# Tuning a minibinder against an acyl-CoA thioester hydrolase

The target is an acyl-CoA thioester hydrolase from Alphaproteobacteria, or possibly one domain of it. The site combines an exposed strand with neighbouring helices and loops, and the binder is a 93-residue miniprotein.

Target sequence: MTVRQPAPFRSDLMALEPEWIDYNGHLNLAYYHVLFDRGIDGLFDAVGLGEAYRASRGMTTYSVETHVCYLREVPPGSLVRVTAQIVGLDAKRLHVFQEMFHEDGWRAATLEGLSLSIDQRGDRPRAAPFPDDVYQRIAAMAAEHARLPRPDRMGRRIPLVQA

Starting binder: GPTLEERVADLAARNPELSSSEARRQVREELGFDPELDAKLNKLGKIREADVTATFRRDTVELKVTDMETGETVTVELPTAELRAARARLDAQ

In silico complex, binder last:
């Protein structure tokens, strides 16, 4: 028996590359997006949306809309961590709220993202429902995350996705 | 070899008329980074809130960044292969 508190998905600490520092000496804004993208890989792996899914099923997810708040500059040499909370899910859309934390605990940025399930088989990519087994894994994680507080910066530009 | 940050500090120390920003620009150009891409990326630096559209391709990612305060959009394309190649060049120095 395990006592488990609800928690968002949490990445490992990630280092900044030196080349990501802008002319003003801080993490360039574009590379926040790279870190958010890398930081959600573990969530995708956990629900079956990772590299094996793309390779074996000819399907992927596209990030089709994101809204980012840049709250605090991240200095060179920092480590950061990303959290991710599923805040919406339907047959073909996944709605996630992410936060980036500096290793010292302060929040550097937030990202609200909408991803679309894509079938890459055939001659053109097209929107398609998540396969049932993958959908059920996503839905299980989403149910766990529903026990968490609603993110404070959610809903600024992206409408809530409802099943 | 010396890190990018150490190279910037050294260039700035030897050339007190240069701002830290200009020293970094020169060091990055010397290391083979694309100055046109860098200039676009640097324009993003004051944005506090943005809508971002990311399009991932096999060897690039395109970011369309719309500043929510000004409504201005900047599009940058980050080459994933060139990011790896730039890292390899940096590591070799």
């Amino acid at each position: 028996m395990t006592v488990r508190q609800p928690a968002p998905f949490r990445s490992d600490l990630m280092a900044l590359e030196p080349e990501w520092i802008d002319y003003n000496g801080h993490l360039n804004l574009a590379y926040y997006h790279v870190l958010f993208d890398r930081g959600i890989d573990g969530l995708f792996d956990a629900v079956g949306l990772g590299e094996a899914y793309r390779a074996s099923r000819g399907m992927t997810t596209y990030s089709v809309e994101t809204h980012v708040c840049y709250l605090r500059e991240v200095p060179p040499g920092s480590l950061v961590r990303v959290t991710a909370q599923i805040v919406g899910l339907d047959a073909k859309r996944l709605h996630v709220f992410q936060e980036m934390f500096h290793e010292d605990g302060w929040r550097a940025a937030t990202l609200e993202g909408l991803s679309l399930s894509i079938d890459q088989r055939g001659d053109r990519p097209r929107a398609a429902p998540f396969p049932d087994d993958v959908y059920q894994r996503i839905a299980a994680m989403a149910a766990e995350h529903a026990r968490l507080p609603r993110p404070d910066r959610m809903g600024r530009r992206i409408p809530l996705v409802q099943a | 070899g010396p890190t990018l940050e150490e190279r910037v500090a050294d260039l700035a120390a030897r050339n007190p008329e240069l701002s830290s920003s200009e020293a970094r620009r020169q060091v990055r150009e010397e290391l083979g980074f694309d100055p046109e891409l860098d200039a676009k990326l640097n324009k993003l630096g004051k944005i506090r809130e943005a809508d971002v559209t990311a399009t991932f391709r096999r060897d690039t990612v395109e970011l369309k960044v719309t500043d929510m305060e000004t409504g201005e959009t900047v599009t940058v394309e980050l080459p994933t292969a060139e990011l790896r190649a730039a890292r390899a060049r940096l590591d070799a120095q």

Every structure and binding verdict here comes from computation, not experiment.

At the outset, the binder's first strand pairs with target residues T66 to Y70, while its helices gather around the target's Y23. Each candidate mutates the current lead, initially the starting binder, and is compared with it.

## Along the target's N-terminal region

Does L41F+D51G strengthen, weaken or preserve predicted binding? The binder's L41 makes a backbone hydrogen bond to target N28, while D51 hydrogen-bonds to target H67 and forms a salt bridge with R157.

Result: Weakens it greatly, by this estimate. Both new residues only graze the target, the pose shifts, and contacts with target Y23 are lost. The bulkier ring or the uncharged, flexible glycine could be responsible.

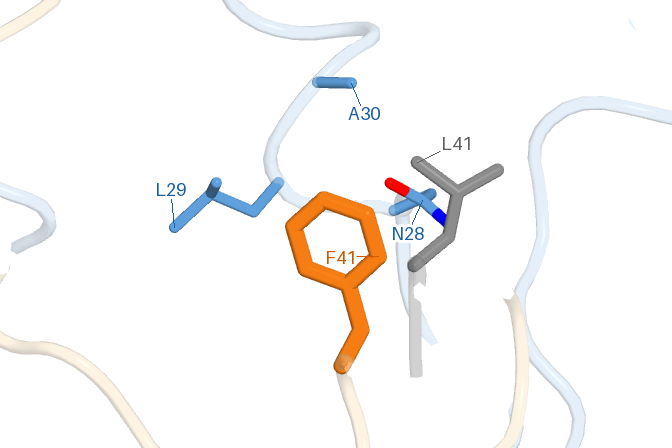
L41F near target N28, L29 and A30, with the old binder overlaid on the new pose (old side chain gray, new orange, target residues blue). Each close-up shows one of several predicted models, with close polar atoms joined by dashes; the text follows the consensus of the predictions, so the two can differ.

Does F33L reduce predicted affinity? The binder's F33 sits in a loop, resting against target E19.

Result: Yes, predicted affinity falls sharply. The complex can no longer be modelled reliably. The ring may support the binder's loop in a way leucine cannot.

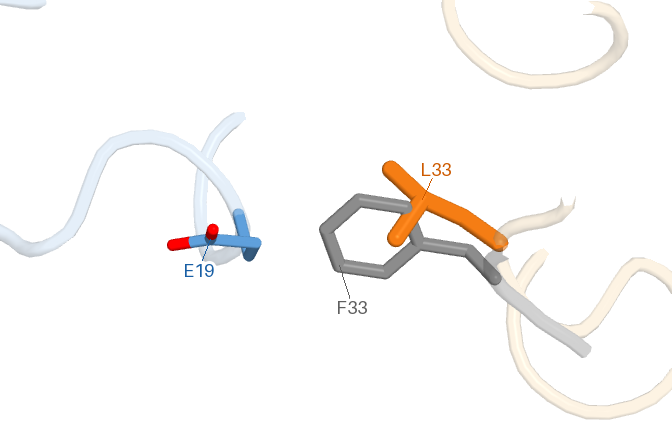
F33L beside target E19.

## Around the target's Y23

Does R25I tend to improve or spoil modelled binding? R25, in the binder's second helix, leans on target Y23.

Result: It seems to do neither, and the lead stays. I25 has no consistent contact, and binder D38 and N42 lose interactions with Y23, while L44 reaches target A30. The arginine appears dispensable.

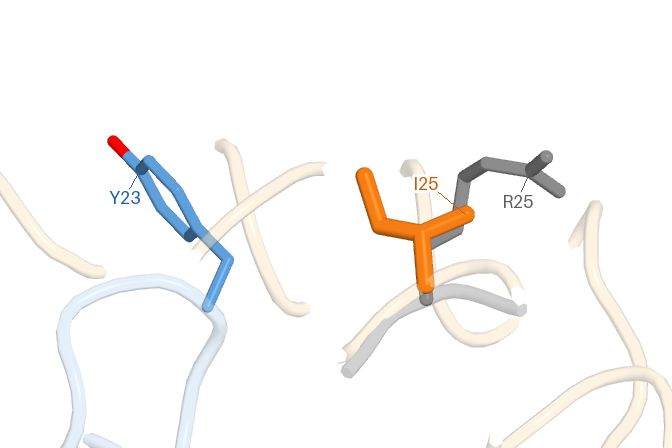
R25I beside target Y23.

What is the best estimate for S21Y: stronger, weaker or unchanged binding? The binder's S21, on the same helix, also touches target Y23.

Result: Stronger, by this estimate, making it the current lead. Y21 contacts both Y23 and N24 of the target. Binder D38 gains a hydrogen bond to Y23, and M68 reaches target I158. The ring probably covers loop surface that serine is too small to reach.

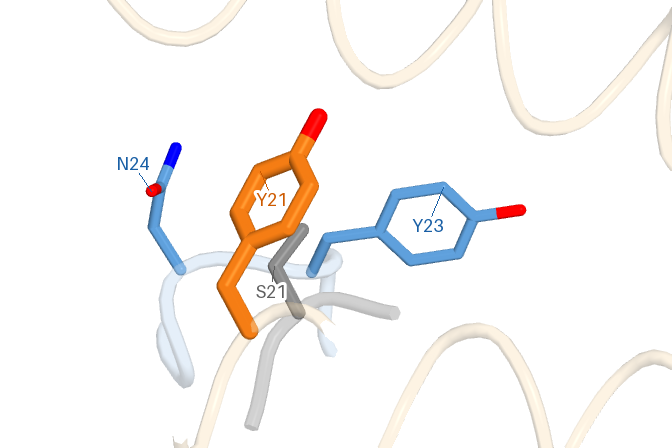
S21Y with target Y23 and N24.

Does Y21L lower predicted affinity? It replaces the binder tyrosine now lying against target Y23 and N24.

Result: Yes, the model suggests a decrease. L21 keeps Y23 but misses N24, and D38 loses its hydrogen bond, although binder D51 and M68 pick up target R157. A hydrophobic side chain alone seems insufficient without tyrosine's reach.

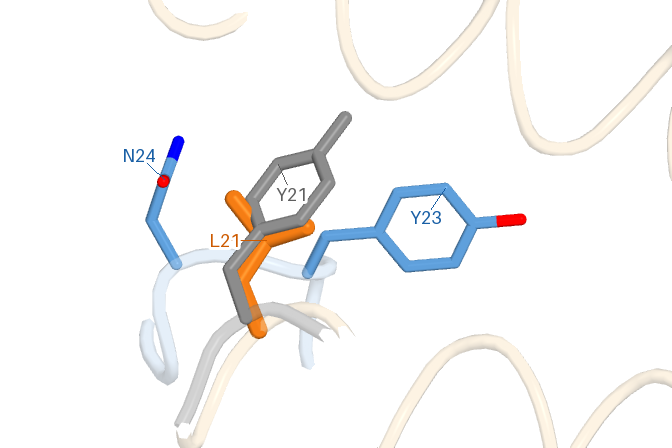
Y21L with target Y23 and N24.

## Facing the target's helices

Is E82I expected to help or harm binding? E82, in the binder's fourth helix, lies against target W20.

Result: It is expected to harm it badly, and no dependable pose emerges. Isoleucine might seem a natural partner for tryptophan, but it removes a charge and suits helices less well. The contacts do not settle the cause.

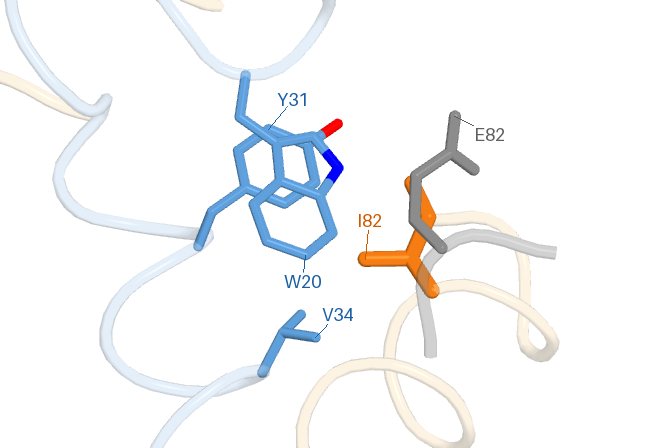
E82I near target W20, Y31 and V34, with the variant overlaid on the earlier design's pose.

Would L44M+L78I strengthen, weaken or preserve modelled binding? The binder's L44 touches target L29 and A30, and its L78 touches target Y31.

Result: Strengthens it, by this estimate, and both mutations join the current lead. I78 meets target A30 as well as Y31, whereas M44 only brushes L29. Binder M68 gains target R157, and L41 loses its hydrogen bond to N28. Isoleucine's branching may fit this surface better, but neither mutation is tested alone.

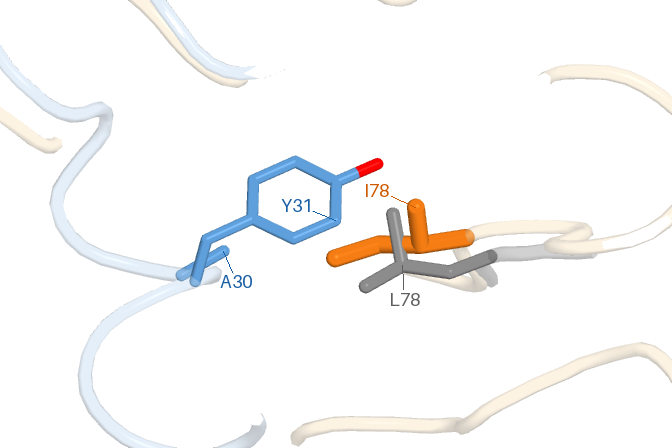
L78I against target A30 and Y31.

## The paired strands and their surroundings

Does I47V+M68D cost predicted affinity? Both are binder loop positions, with I47 against target L29 and M68 against target H67 and R157.

Result: Yes, predicted affinity drops steeply. V47 still touches L29, and D68 adds a hydrogen bond to H67 and a salt bridge to R157. However, binder E49 loses H67 while gaining a salt bridge to target R153. The new acid may compete with E49, though the smaller valine could also contribute.

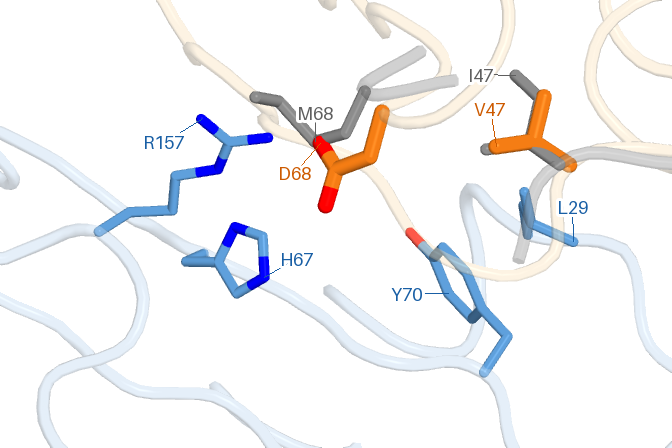
M68D and I47V with target L29, H67, Y70 and R157.

Does A54L+L83K tend to improve or spoil predicted binding? The binder's A54, in its first strand, only skims target H33, and L83, in its fourth helix, skims target E19.

Result: It spoils it severely in the model. L54 makes only glancing contact with target H33 and S63, K83 finds no stable partner, and binder Y21 loses target N24. Minor gains at binder L41 and M44 do not compensate. The added bulk or charge may disturb packing.

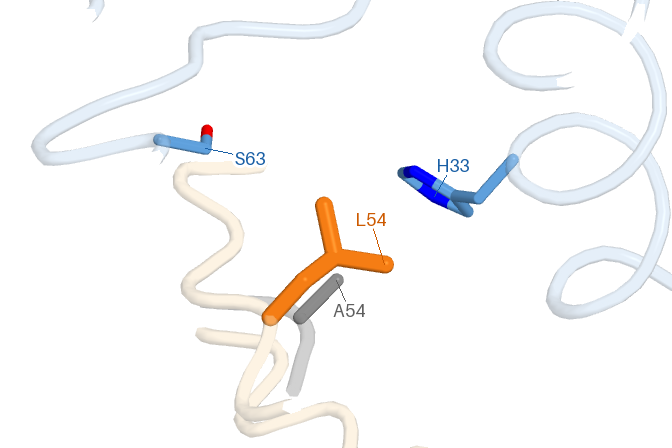
A54L near target H33 and S63.

Is M68E estimated to strengthen, weaken or preserve binding? The binder's methionine lies across target H67 and R157.

Result: Weakens it, by this estimate. E68 hydrogen-bonds to H67 and touches R157, but forms no salt bridge. With binder E49 and D51 already serving this patch, another acid may be less useful than methionine's flexible, nonpolar chain.

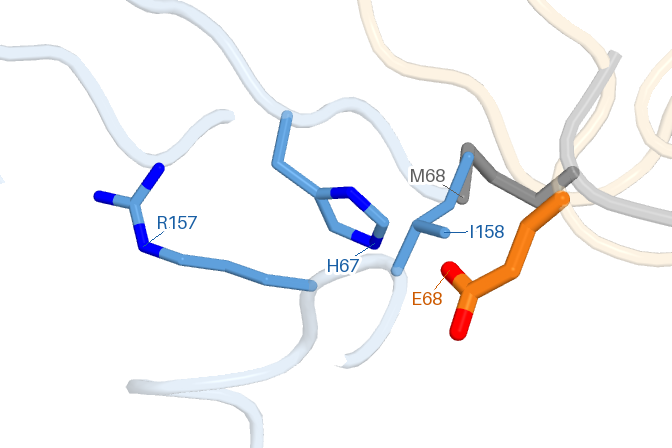
M68E with target H67, R157 and I158.

Does A50G+V52R reduce modelled affinity? The binder's A50 and V52 form backbone hydrogen bonds with target V68 and T66, respectively, and V52's side chain nestles against target H33 and V68.

Result: Yes, modelled affinity decreases greatly, with no trustworthy placement of the binder. Glycine may loosen the strand, and arginine may be too long and charged for valine's niche. Either could upset the pairing.

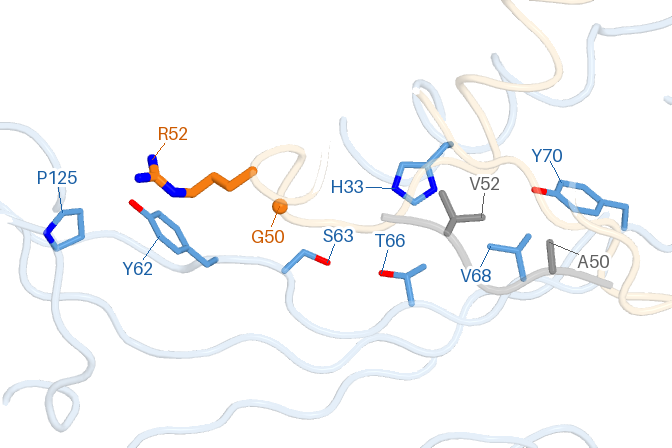
V52R and A50G near target H33, T66, V68 and Y70, with the variant overlaid on the earlier design's pose.

Would E49D+I78L improve or spoil computed binding? The binder's E49 hydrogen-bonds to target H67, touches C69 and forms a salt bridge with R156, while I78 meets target A30 and Y31.

Result: It spoils computed binding substantially. D49 keeps only the salt bridge, and L78 keeps only Y31, although binder M44 settles against target L29. Aspartate seems too short to span the same partners, but the return to leucine may share the blame.

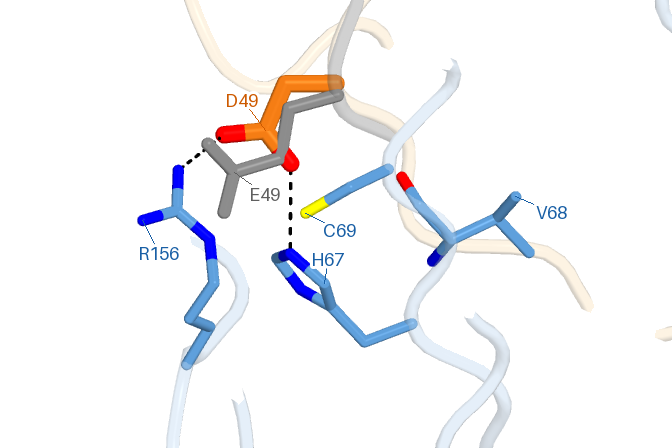
E49D with target H67, V68, C69 and R156.

## Around the target's H33 and D37

Does L63I strengthen, weaken or preserve predicted binding? L63, in the binder's second strand, rests on target A30 and H33.

Result: Weakens it, by this estimate. I63 makes no lasting contact, and binder I78 loses target Y31, despite small gains elsewhere. Moving the branch closer to the backbone probably pulls the side chain away from the target helix.

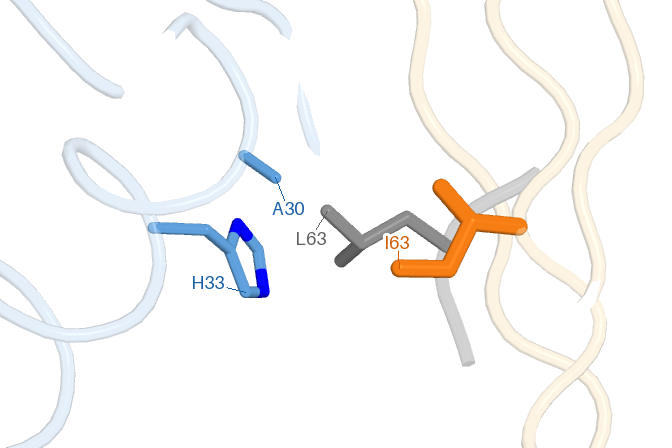
L63I near target A30 and H33.

Does F56L diminish predicted affinity? F56, in the binder's first strand, lies against target D37.

Result: Yes, affinity is predicted to decrease. L56 has no persistent contact, and the pose shifts, bringing binder L83 against D37 and M44 against target L29. The larger, flat ring may help seat the binder.

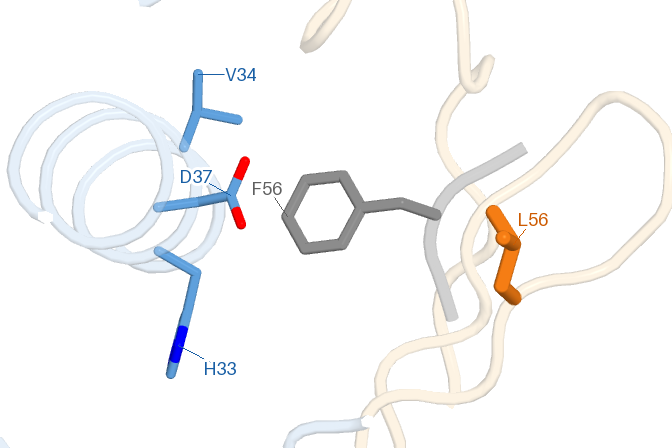
F56L near target H33, V34 and D37.

Does F33P+L83I tend to improve or spoil modelled binding? The binder's F33 rests against target E19, which its L83 only grazes.

Result: It spoils it heavily in the model, leaving no credible pose. This echoes F33L, so losing the ring is a plausible cause, though proline's rigidity or the change at 83 may also matter.

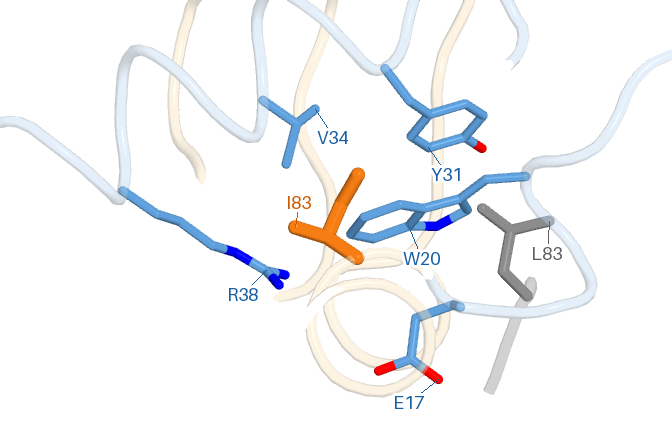
L83I near target E17, W20, Y31, V34 and R38, with the variant overlaid on the earlier design's pose.

## What this target wants

The best design carries S21Y+L44M+L78I. Its interface is modelled with confidence, and its predicted binding is far better than the starting binder's.

Final binder: GPTLEERVADLAARNPELSSYEARRQVREELGFDPELDAKLNKMGKIREADVTATFRRDTVELKVTDMETGETVTVEIPTAELRAARARLDAQ

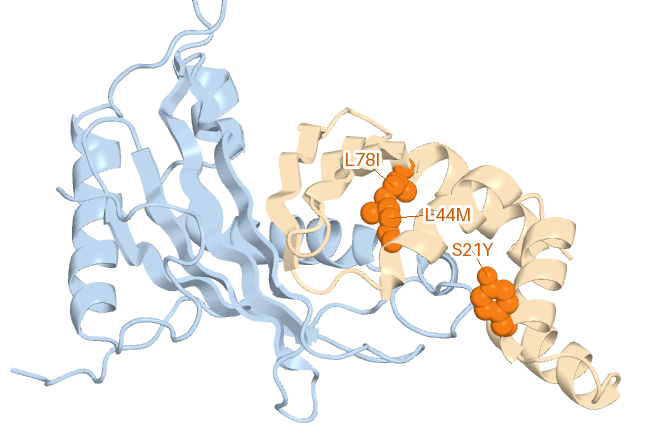
The final complex, with the target pale blue, the binder pale orange and the mutated side chains as orange spheres.

The predictions favor an intact binder strand from 48 to 52, paired with target T66 to Y70. They favor keeping A50 and V52 compact and nonpolar, with E49 and D51 facing target H67, R156 and R157. These preferences come from combined mutations, so individual contributions remain uncertain.

Aromatic side chains are preferred at binder Y21, against target Y23 and N24, at F33, against E19, and at F56, against D37. Leucine fares worse at each. Near target L29 to H33, the predictions favor binder L63 and the pairing of M44 with I78. Binder position 25 tolerates isoleucine.

The models argue against an extra acid in place of binder M68, isoleucine in place of E82, and glycine in the pairing strand, though glycine is never tested alone. Even conservative swaps deserve caution, because reach and shape appear to matter here as much as chemical class.